How does a binder cover a surface where greasy side chains lie among charged ones, next to a stretch of backbone that can make hydrogen bonds of its own? That was the problem posed by this site on a DUF302 domain-containing protein from Actinomycetes. Burying nonpolar surface generally pays, but a polar group taken out of water needs a new partner.

The target sequence was: MNLRTRHLQVFGVIDHAAAARTAGLTMLFETVIVFGNPAVGTALMLADPRIGYDLPMRMLVRALPTGGSEIVYRDPMTLASEYDLADVVPVLEKLSSLLLDIADGIR

The starting binder was a nanobody: QVQLQESGGGLVQPGGSLRLSCAASGFPLSDLNMRWYRQAPGEEREFVAFIDPNGDYINYADSVKGRFTISRDNGKNTLYLQMNSLKPEDTAVYFCVAMSILGSFSWGQGTQVTVSS

Modelled complex:
């Protein structure tokens, strides 16, 4: 995943399989990457402060039982219908295109 | 899994019009965010237009605003791009893209649009 070459910072990693092991349980690899660009996130939160609930962006990477992996993420453009973001829609478009490129490159 | 097939491309003179269609099968478009992208030879893919499932939210790249119109007919499971006042710089392969609100996306195979005298 080329997050750093696209000027995205990783804020956190949630390793669900590792957490399951500390509870004595087993599951397939499933990891959430929490990432974003603080300048972009700030621009969105200045437009509608409540969007901070849905930021930063997250991507799920999980193993498939059949082998291989799957990437799951929320299309950032759905946020335009949930928050008052009219003045920053171009920012969401760019973020959506960037995430699509990242996900497509992994496939 | 949704499969997408674009059509309607071709050769057109500057100032002309084309209407692209993107027919979907395997999944209803009514649940999907839909986009058009384009790619000229040697260039990165460029966003063109976006439409949400109900057509309530629509957005365009600045380069095509006022000339292109995205629309959808969920009953026919088809996405459209009406392209007017075409310019040589609109020459590209045009792709439709379907994306579920959570997770999956599918690209069409592309249709060539060539704007030349």
């Amino acid at each position: 995943m080329n997050l750093r070459t696209r000027h995205l910072q990783v804020f956190g990693v949630i390793d669900h399989a590792a957490a399951a092991r500390t509870a004595g349980l087993t599951m397939l690899f499933e990891t959430v990457i929490v990432f974003g660009n603080p300048a972009v996130g700030t621009a969105l939160m200045l437009a509608d402060p409540r969007i901070g609930y849905d930021l930063p962006m997250r991507m799920l990477v999980r193993a498939l039982p059949t082998g291989g992996s799957e990437i799951v993420y929320r299309d950032p453009m759905t946020l335009a219908s949930e928050y008052d973001l009219a003045d920053v829609v171009p920012v969401l478009e760019k973020l959506s295109s960037l995430l699509l490129d990242i996900a497509d490159g992994i496939r | 899994q949704v499969q997408l097939q674009e059509s309607g491309g071709g050769l057109v003179q500057p100032g002309g019009s084309l209407r692209l269609s993107c027919a979907a099968s395997g999944f209803p478009l009514s649940d999907l965010n839909m986009r058009w992208y384009r790619q000229a030879p040697g260039e990165e893919r460029e966003f063109v237009a976006f439409i949400d499932p109900n057509g309530d939210y629509i957005n365009y790249a600045d380069s095509v605003k006022g000339r292109f119109t995205i629309s959808r007919d969920n009953g026919k499971n088809t996405l459209y791009l009406q392209m007017n006042s075409l310019k040589p710089e609109d020459t590209a392969v045009y792709f439709c893209v379907a994306m579920s609100i959570l997770g999956s996306f599918s690209w069409g195979q592309g249709t060539q649009v060539t704007v030349s005298s």

All structures and binding outcomes here came from calculation rather than experiment. Residues are numbered sequentially along each chain, without an antibody scheme.

At the outset, the nanobody's CDR1 met target D75, CDR2 covered a nonpolar patch around target M77 and V89, and CDR3 ran alongside target Y73. Framework residues faced the target helix carrying E93, L100 and D104. Each step mutated the best design so far, which we will call the parent sequence.

The first step was G103N, in CDR3, and computed binding went down. The glycine had made a backbone-to-backbone hydrogen bond with target Y73, whereas asparagine only grazed target V72 and Y73. Glycine can adopt conformations that other residues find costly, so adding a side chain may have disturbed that close approach.

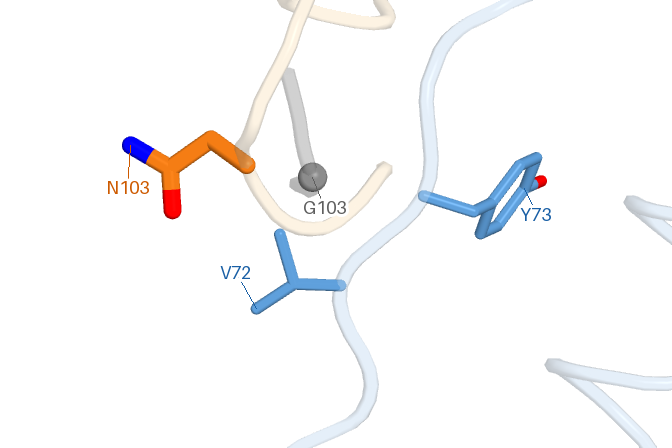
G103N beside target V72 and Y73, with the old side chain in gray, the new one in orange and target residues in blue. Only one of the repeated predictions is pictured each time, with dashes for its possible hydrogen bonds; the text goes by what most predictions agree on, which may be fewer bonds.

With Y57L, in CDR2, the modelled interaction got stronger. Tyrosine had rested against target M77, A80 and V89, and leucine kept M77 and V89 while giving up A80. A smaller, wholly nonpolar side chain perhaps fitted this patch more comfortably, although the contacts alone did not explain the gain. Y57L entered the parent sequence.

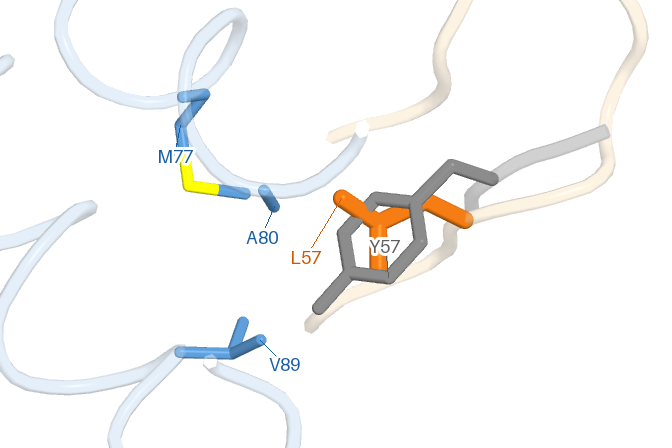
Y57L with target M77, A80 and V89.

Next came N33Q/I101A, which left computed binding about the same. In CDR1, the longer glutamine traded asparagine's hydrogen bond to target D75 for contact with target T78. In CDR3, alanine preserved isoleucine's main-chain hydrogen bond to D75. The new contact may have offset the lost one, and neither mutation was kept.

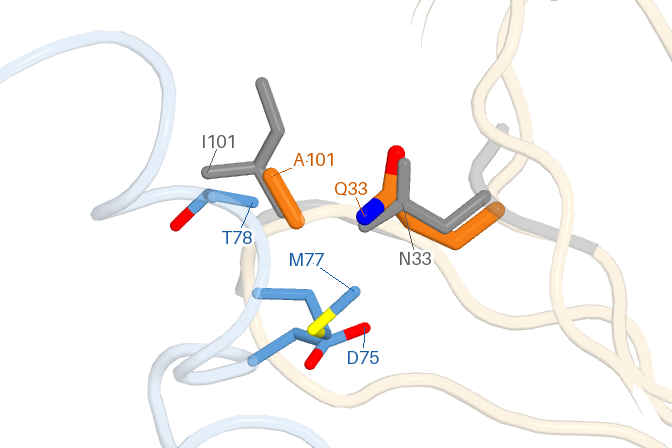
N33Q/I101A with target D75, M77 and T78.

M99H, in CDR3, made little difference to the modelled interaction. Like methionine, histidine lay against target Y73 and D75, and it added a hydrogen bond to the Y73 backbone. Binder L102 and F105 also gained contact with Y73. The cost of taking a polar ring out of water may have cancelled these additions, and the parent sequence stood.

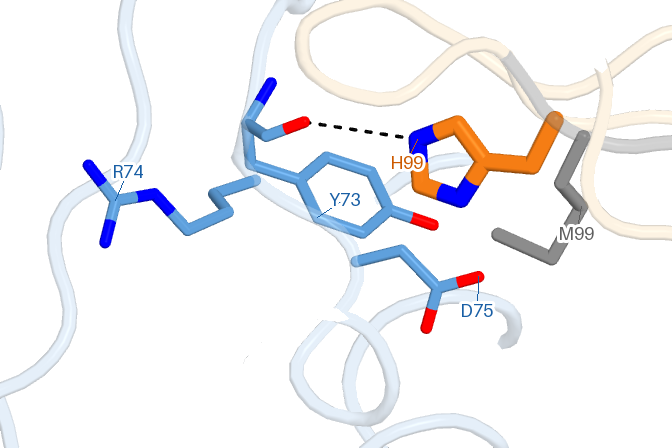
M99H alongside target Y73, R74 and D75.

After F50D/L102N, computed binding went down sharply. F50 in CDR2 had covered target M77, and L102 in CDR3 had touched target V72, but the mutant could not be placed on the target with confidence. Putting polar groups against two nonpolar partners was a plausible cause, though the damage could not be assigned to either mutation.

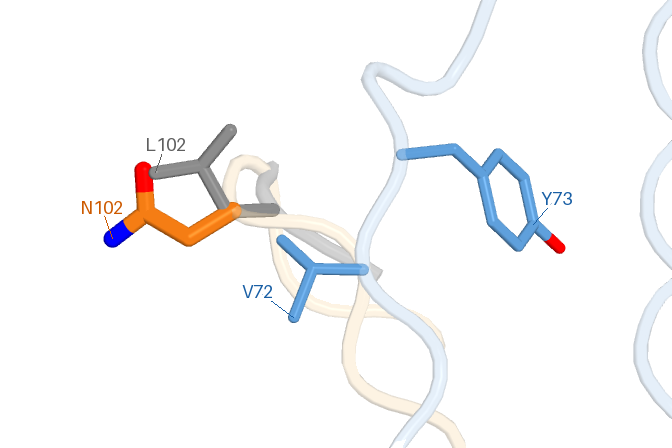
The L102N mutation of this pair, with target V72 and Y73.

I101A was then tried alone, and the modelled interaction held roughly steady. This time the backbone hydrogen bond to target D75 was absent, and alanine only brushed target R74. Neither that bond nor isoleucine's bulk seemed decisive, and the parent sequence stayed as it was.

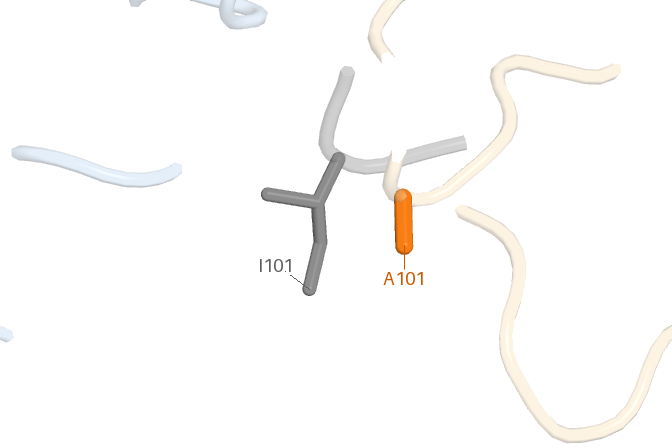
I101A, with no target residue near enough to be drawn.

L57G made the modelled interaction weaker. Leucine had nestled against target M77 and V89, while glycine made no lasting contact. Taken with the earlier tyrosine, this suggested that the patch rewarded nonpolar coverage, and that a medium-sized side chain supplied it best of the three. Leucine stayed.

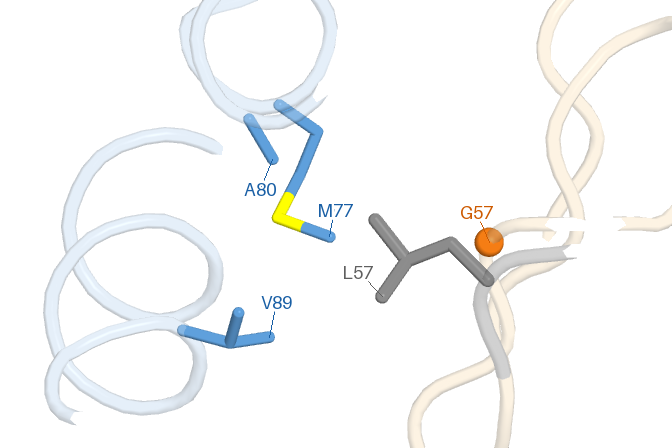
L57G with target M77, A80 and V89.

With I101V, computed binding was essentially unchanged. The shorter valine lay at the fringe of target Y73 and R74, without isoleucine's backbone bond to target D75. Side-chain size again appeared to matter little here, and valine was not adopted.

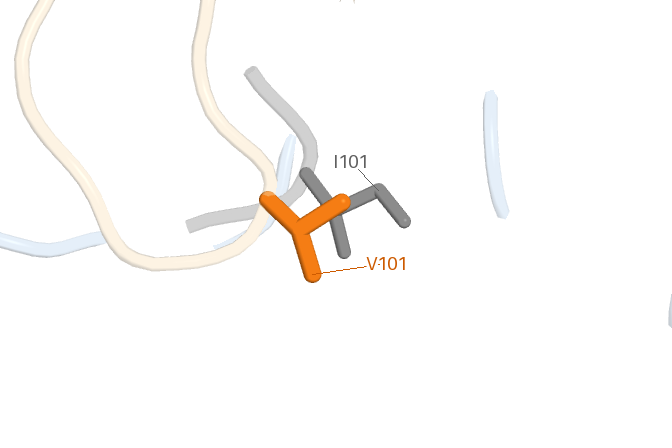
I101V, with no target residue within drawing distance.

The next step combined two CDR3 mutations, I101A/F105H, and computed binding went up. Alanine retained the backbone bond to target D75. Phenylalanine had leaned on target L100, A103, D104 and R107, whereas histidine stayed against L100 and hydrogen-bonded to target Y73 and D104. Binder W107 also gained a hydrogen bond to D104, and binder L102 reached Y73.

Because I101A alone had been neutral in the same parent, the gain probably came from histidine, by itself or together with alanine. Its ring offers both a flat face for packing and nitrogens for polar neighbours. Both mutations joined the parent sequence.

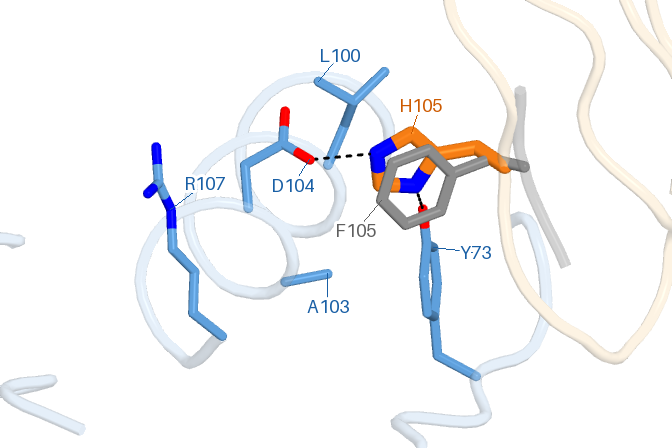
The F105H mutation of this pair, with target Y73, L100, A103, D104 and R107.

G55S, in CDR2, had no appreciable effect on the modelled interaction. Neither glycine nor serine touched the target consistently, so the added hydroxyl presumably had nothing to contribute there. It was not carried forward.

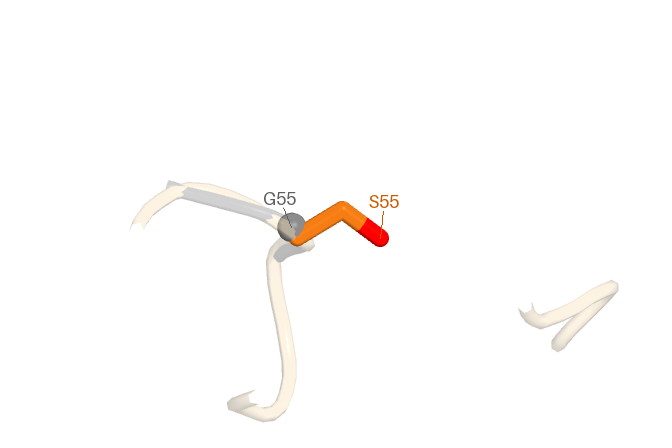
G55S, with no target residue close enough to show.

G103S/H105F sent computed binding down. Serine lost glycine's backbone bond to target Y73 and only skimmed target I71, V72 and Y73. Phenylalanine sat against target Y73, L100, A103 and D104, but lacked histidine's hydrogen bonds. Binder R45 also lost its salt bridge to target D101, and binder L102 left Y73. Either mutation could have contributed.

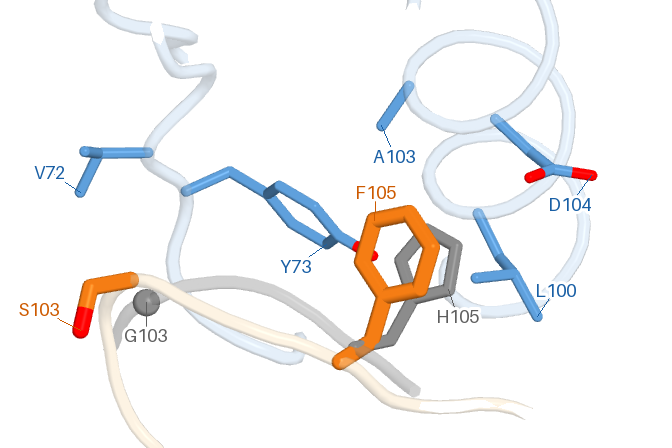
G103S/H105F with target V72, Y73, L100, A103 and D104.

For L32Y, in CDR1, computed binding stayed about level. Although adjacent to the binder's interface residue N33, this position made no sustained target contact as either leucine or tyrosine, which probably explained the indifference. The parent sequence kept leucine.

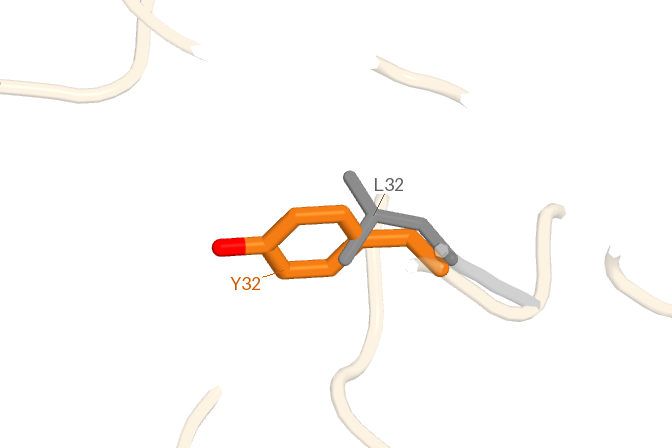
L32Y, with no target residue near enough to appear.

Under R35P/A101N, the modelled interaction got much weaker. R35 in CDR1 had formed salt bridges with target D75 and E93 and a hydrogen bond with target S96, and proline made none of these. Asparagine at 101 lost the backbone bond to D75 and scarcely reached target R74, while binder M99 and L102 came away from target Y73. Removing a positive charge from between two acids was a likely cause, though the pair did not isolate it.

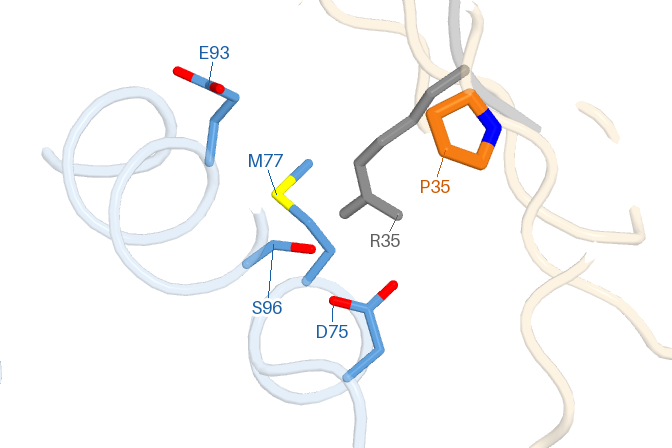
The R35P mutation of this pair, with target D75, M77, E93 and S96.

When G103S was made alone, computed binding went down. The backbone bond to target Y73 gave way to faint contact with V72 and Y73. Binder A101 also lost its bond to target D75, and binder L102 lost target Y73 and R74. Asparagine and serine had now each done harm alone, suggesting that the loop relied on glycine to lie close along the target.

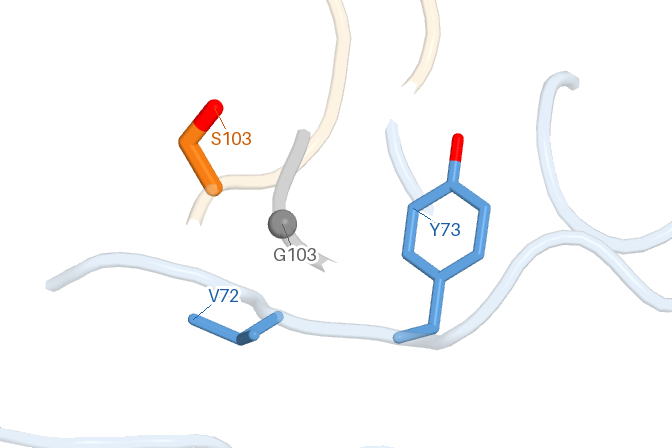
G103S beside target V72 and Y73.

L102V/H105G left the modelled interaction much as it was. Of leucine's partners, target V72, Y73 and R74, valine kept only R74. Glycine gave up histidine's hydrogen bonds, and binder W107 lost target L100 and D104. However, binder V97 now touched L100, and binder S104 hydrogen-bonded to the backbone of target I71. This rearrangement may have compensated, so histidine was apparently not indispensable. The parent sequence did not change.

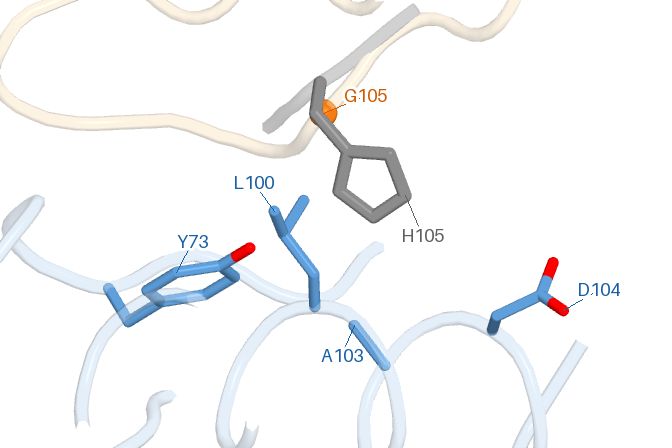
The H105G mutation of this pair, with target Y73, L100, A103 and D104.

Then came R35H/H105Y, and computed binding fell a long way. Histidine at 35, shorter than arginine and usually uncharged, hydrogen-bonded to target D75 but lost the salt bridges and the bond to target S96. Tyrosine at 105 lay against target Y73, L100, A103 and R107 and bonded to the backbone of A103 and D104. Binder L57 lost target M77, and binder L102 lost target V72 and Y73. Both replacements of R35 had thus accompanied large losses, although each came with a second mutation.

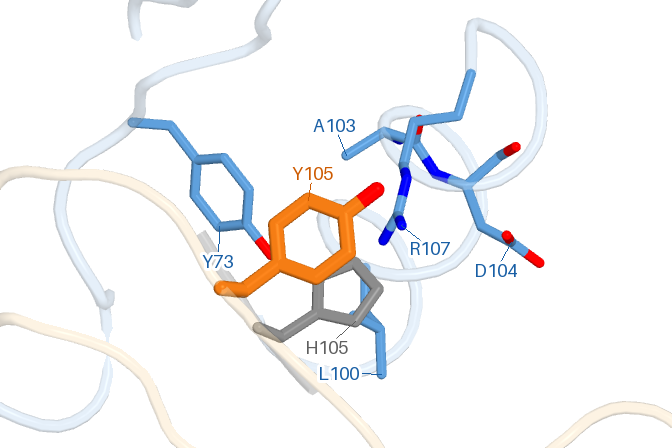
The H105Y mutation of this pair, with target Y73, L100, A103, D104 and R107.

L29F, in CDR1, hardly moved computed binding. Neither leucine nor phenylalanine had a steady partner on the target, so the exchange probably lay outside the working interface. It was not retained.

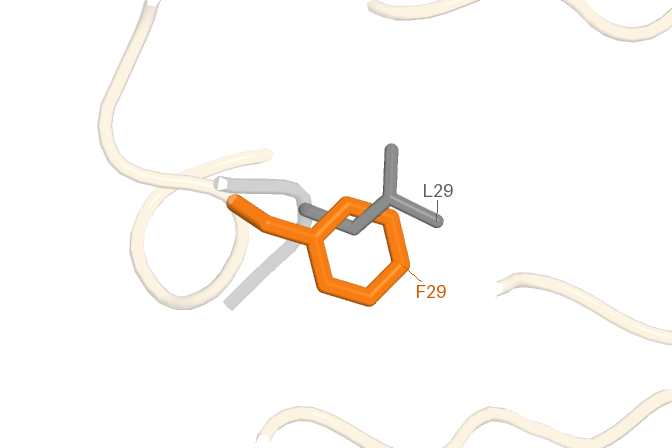
L29F, with no target residue close enough to be drawn.

With M99H/S100P, in CDR3, the modelled interaction got stronger. Histidine kept methionine's contacts with target Y73 and D75 and added hydrogen bonds to the Y73 backbone and to D75. Proline, like serine, only glanced against D75, while binder S104 gained a bond to the backbone of target I71. M99H alone had been neutral in an earlier parent, so proline may have stiffened the loop in a shape that suited histidine. However, S100P was never tried alone, and the intervening mutations could also have mattered. Both were kept.

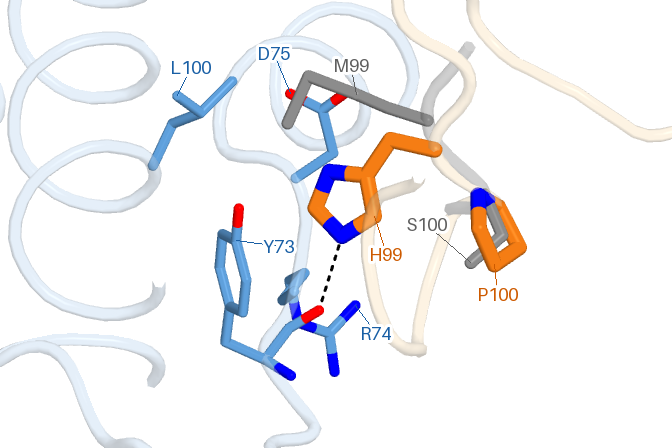
M99H/S100P with target Y73, R74, D75 and L100.

That gave the best design overall, Y57L/M99H/S100P/I101A/F105H, with a confidently predicted interface and computed binding far above that of the start.

Its sequence was: QVQLQESGGGLVQPGGSLRLSCAASGFPLSDLNMRWYRQAPGEEREFVAFIDPNGDLINYADSVKGRFTISRDNGKNTLYLQMNSLKPEDTAVYFCVAHPALGSHSWGQGTQVTVSS

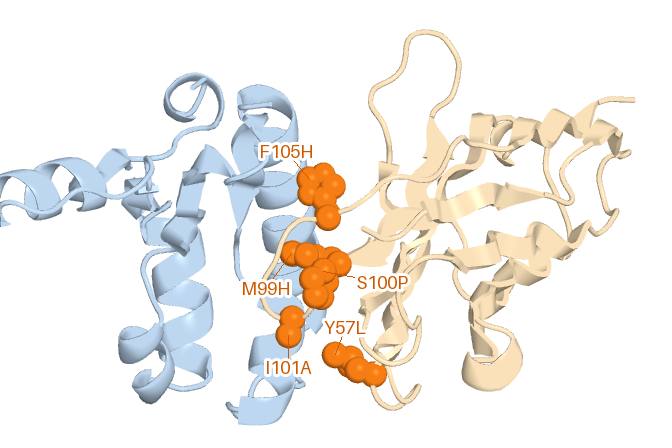
The whole final complex, with the target in pale blue, the binder in pale orange and side chains that differ from the start as orange spheres.

So what did this target want from a binder? The predictions favored arginine at binder position 35, long and charged enough to span target D75 and E93. Over target M77 and V89 they favored nonpolar cover, with leucine at 57 preferred to tyrosine or glycine, and phenylalanine retained at 50. Framework residues Y37, R45, F47 and W107 met the target helix throughout most of the run, with R45 pairing with target D101 and D104, but were never mutated.

In CDR3, the predictions favored glycine at 103 for backbone pairing with target Y73. They also favored histidines at 99 and 105 that could both pack and hydrogen-bond, in the company of proline at 100 and alanine at 101. The substitutions tried singly at binder positions 29, 32, 55 and 101 mattered little. The predictions argued against adding a side chain at 103, removing the one at 57 and, on the evidence of paired mutations, replacing R35 or making positions 50 and 102 polar together.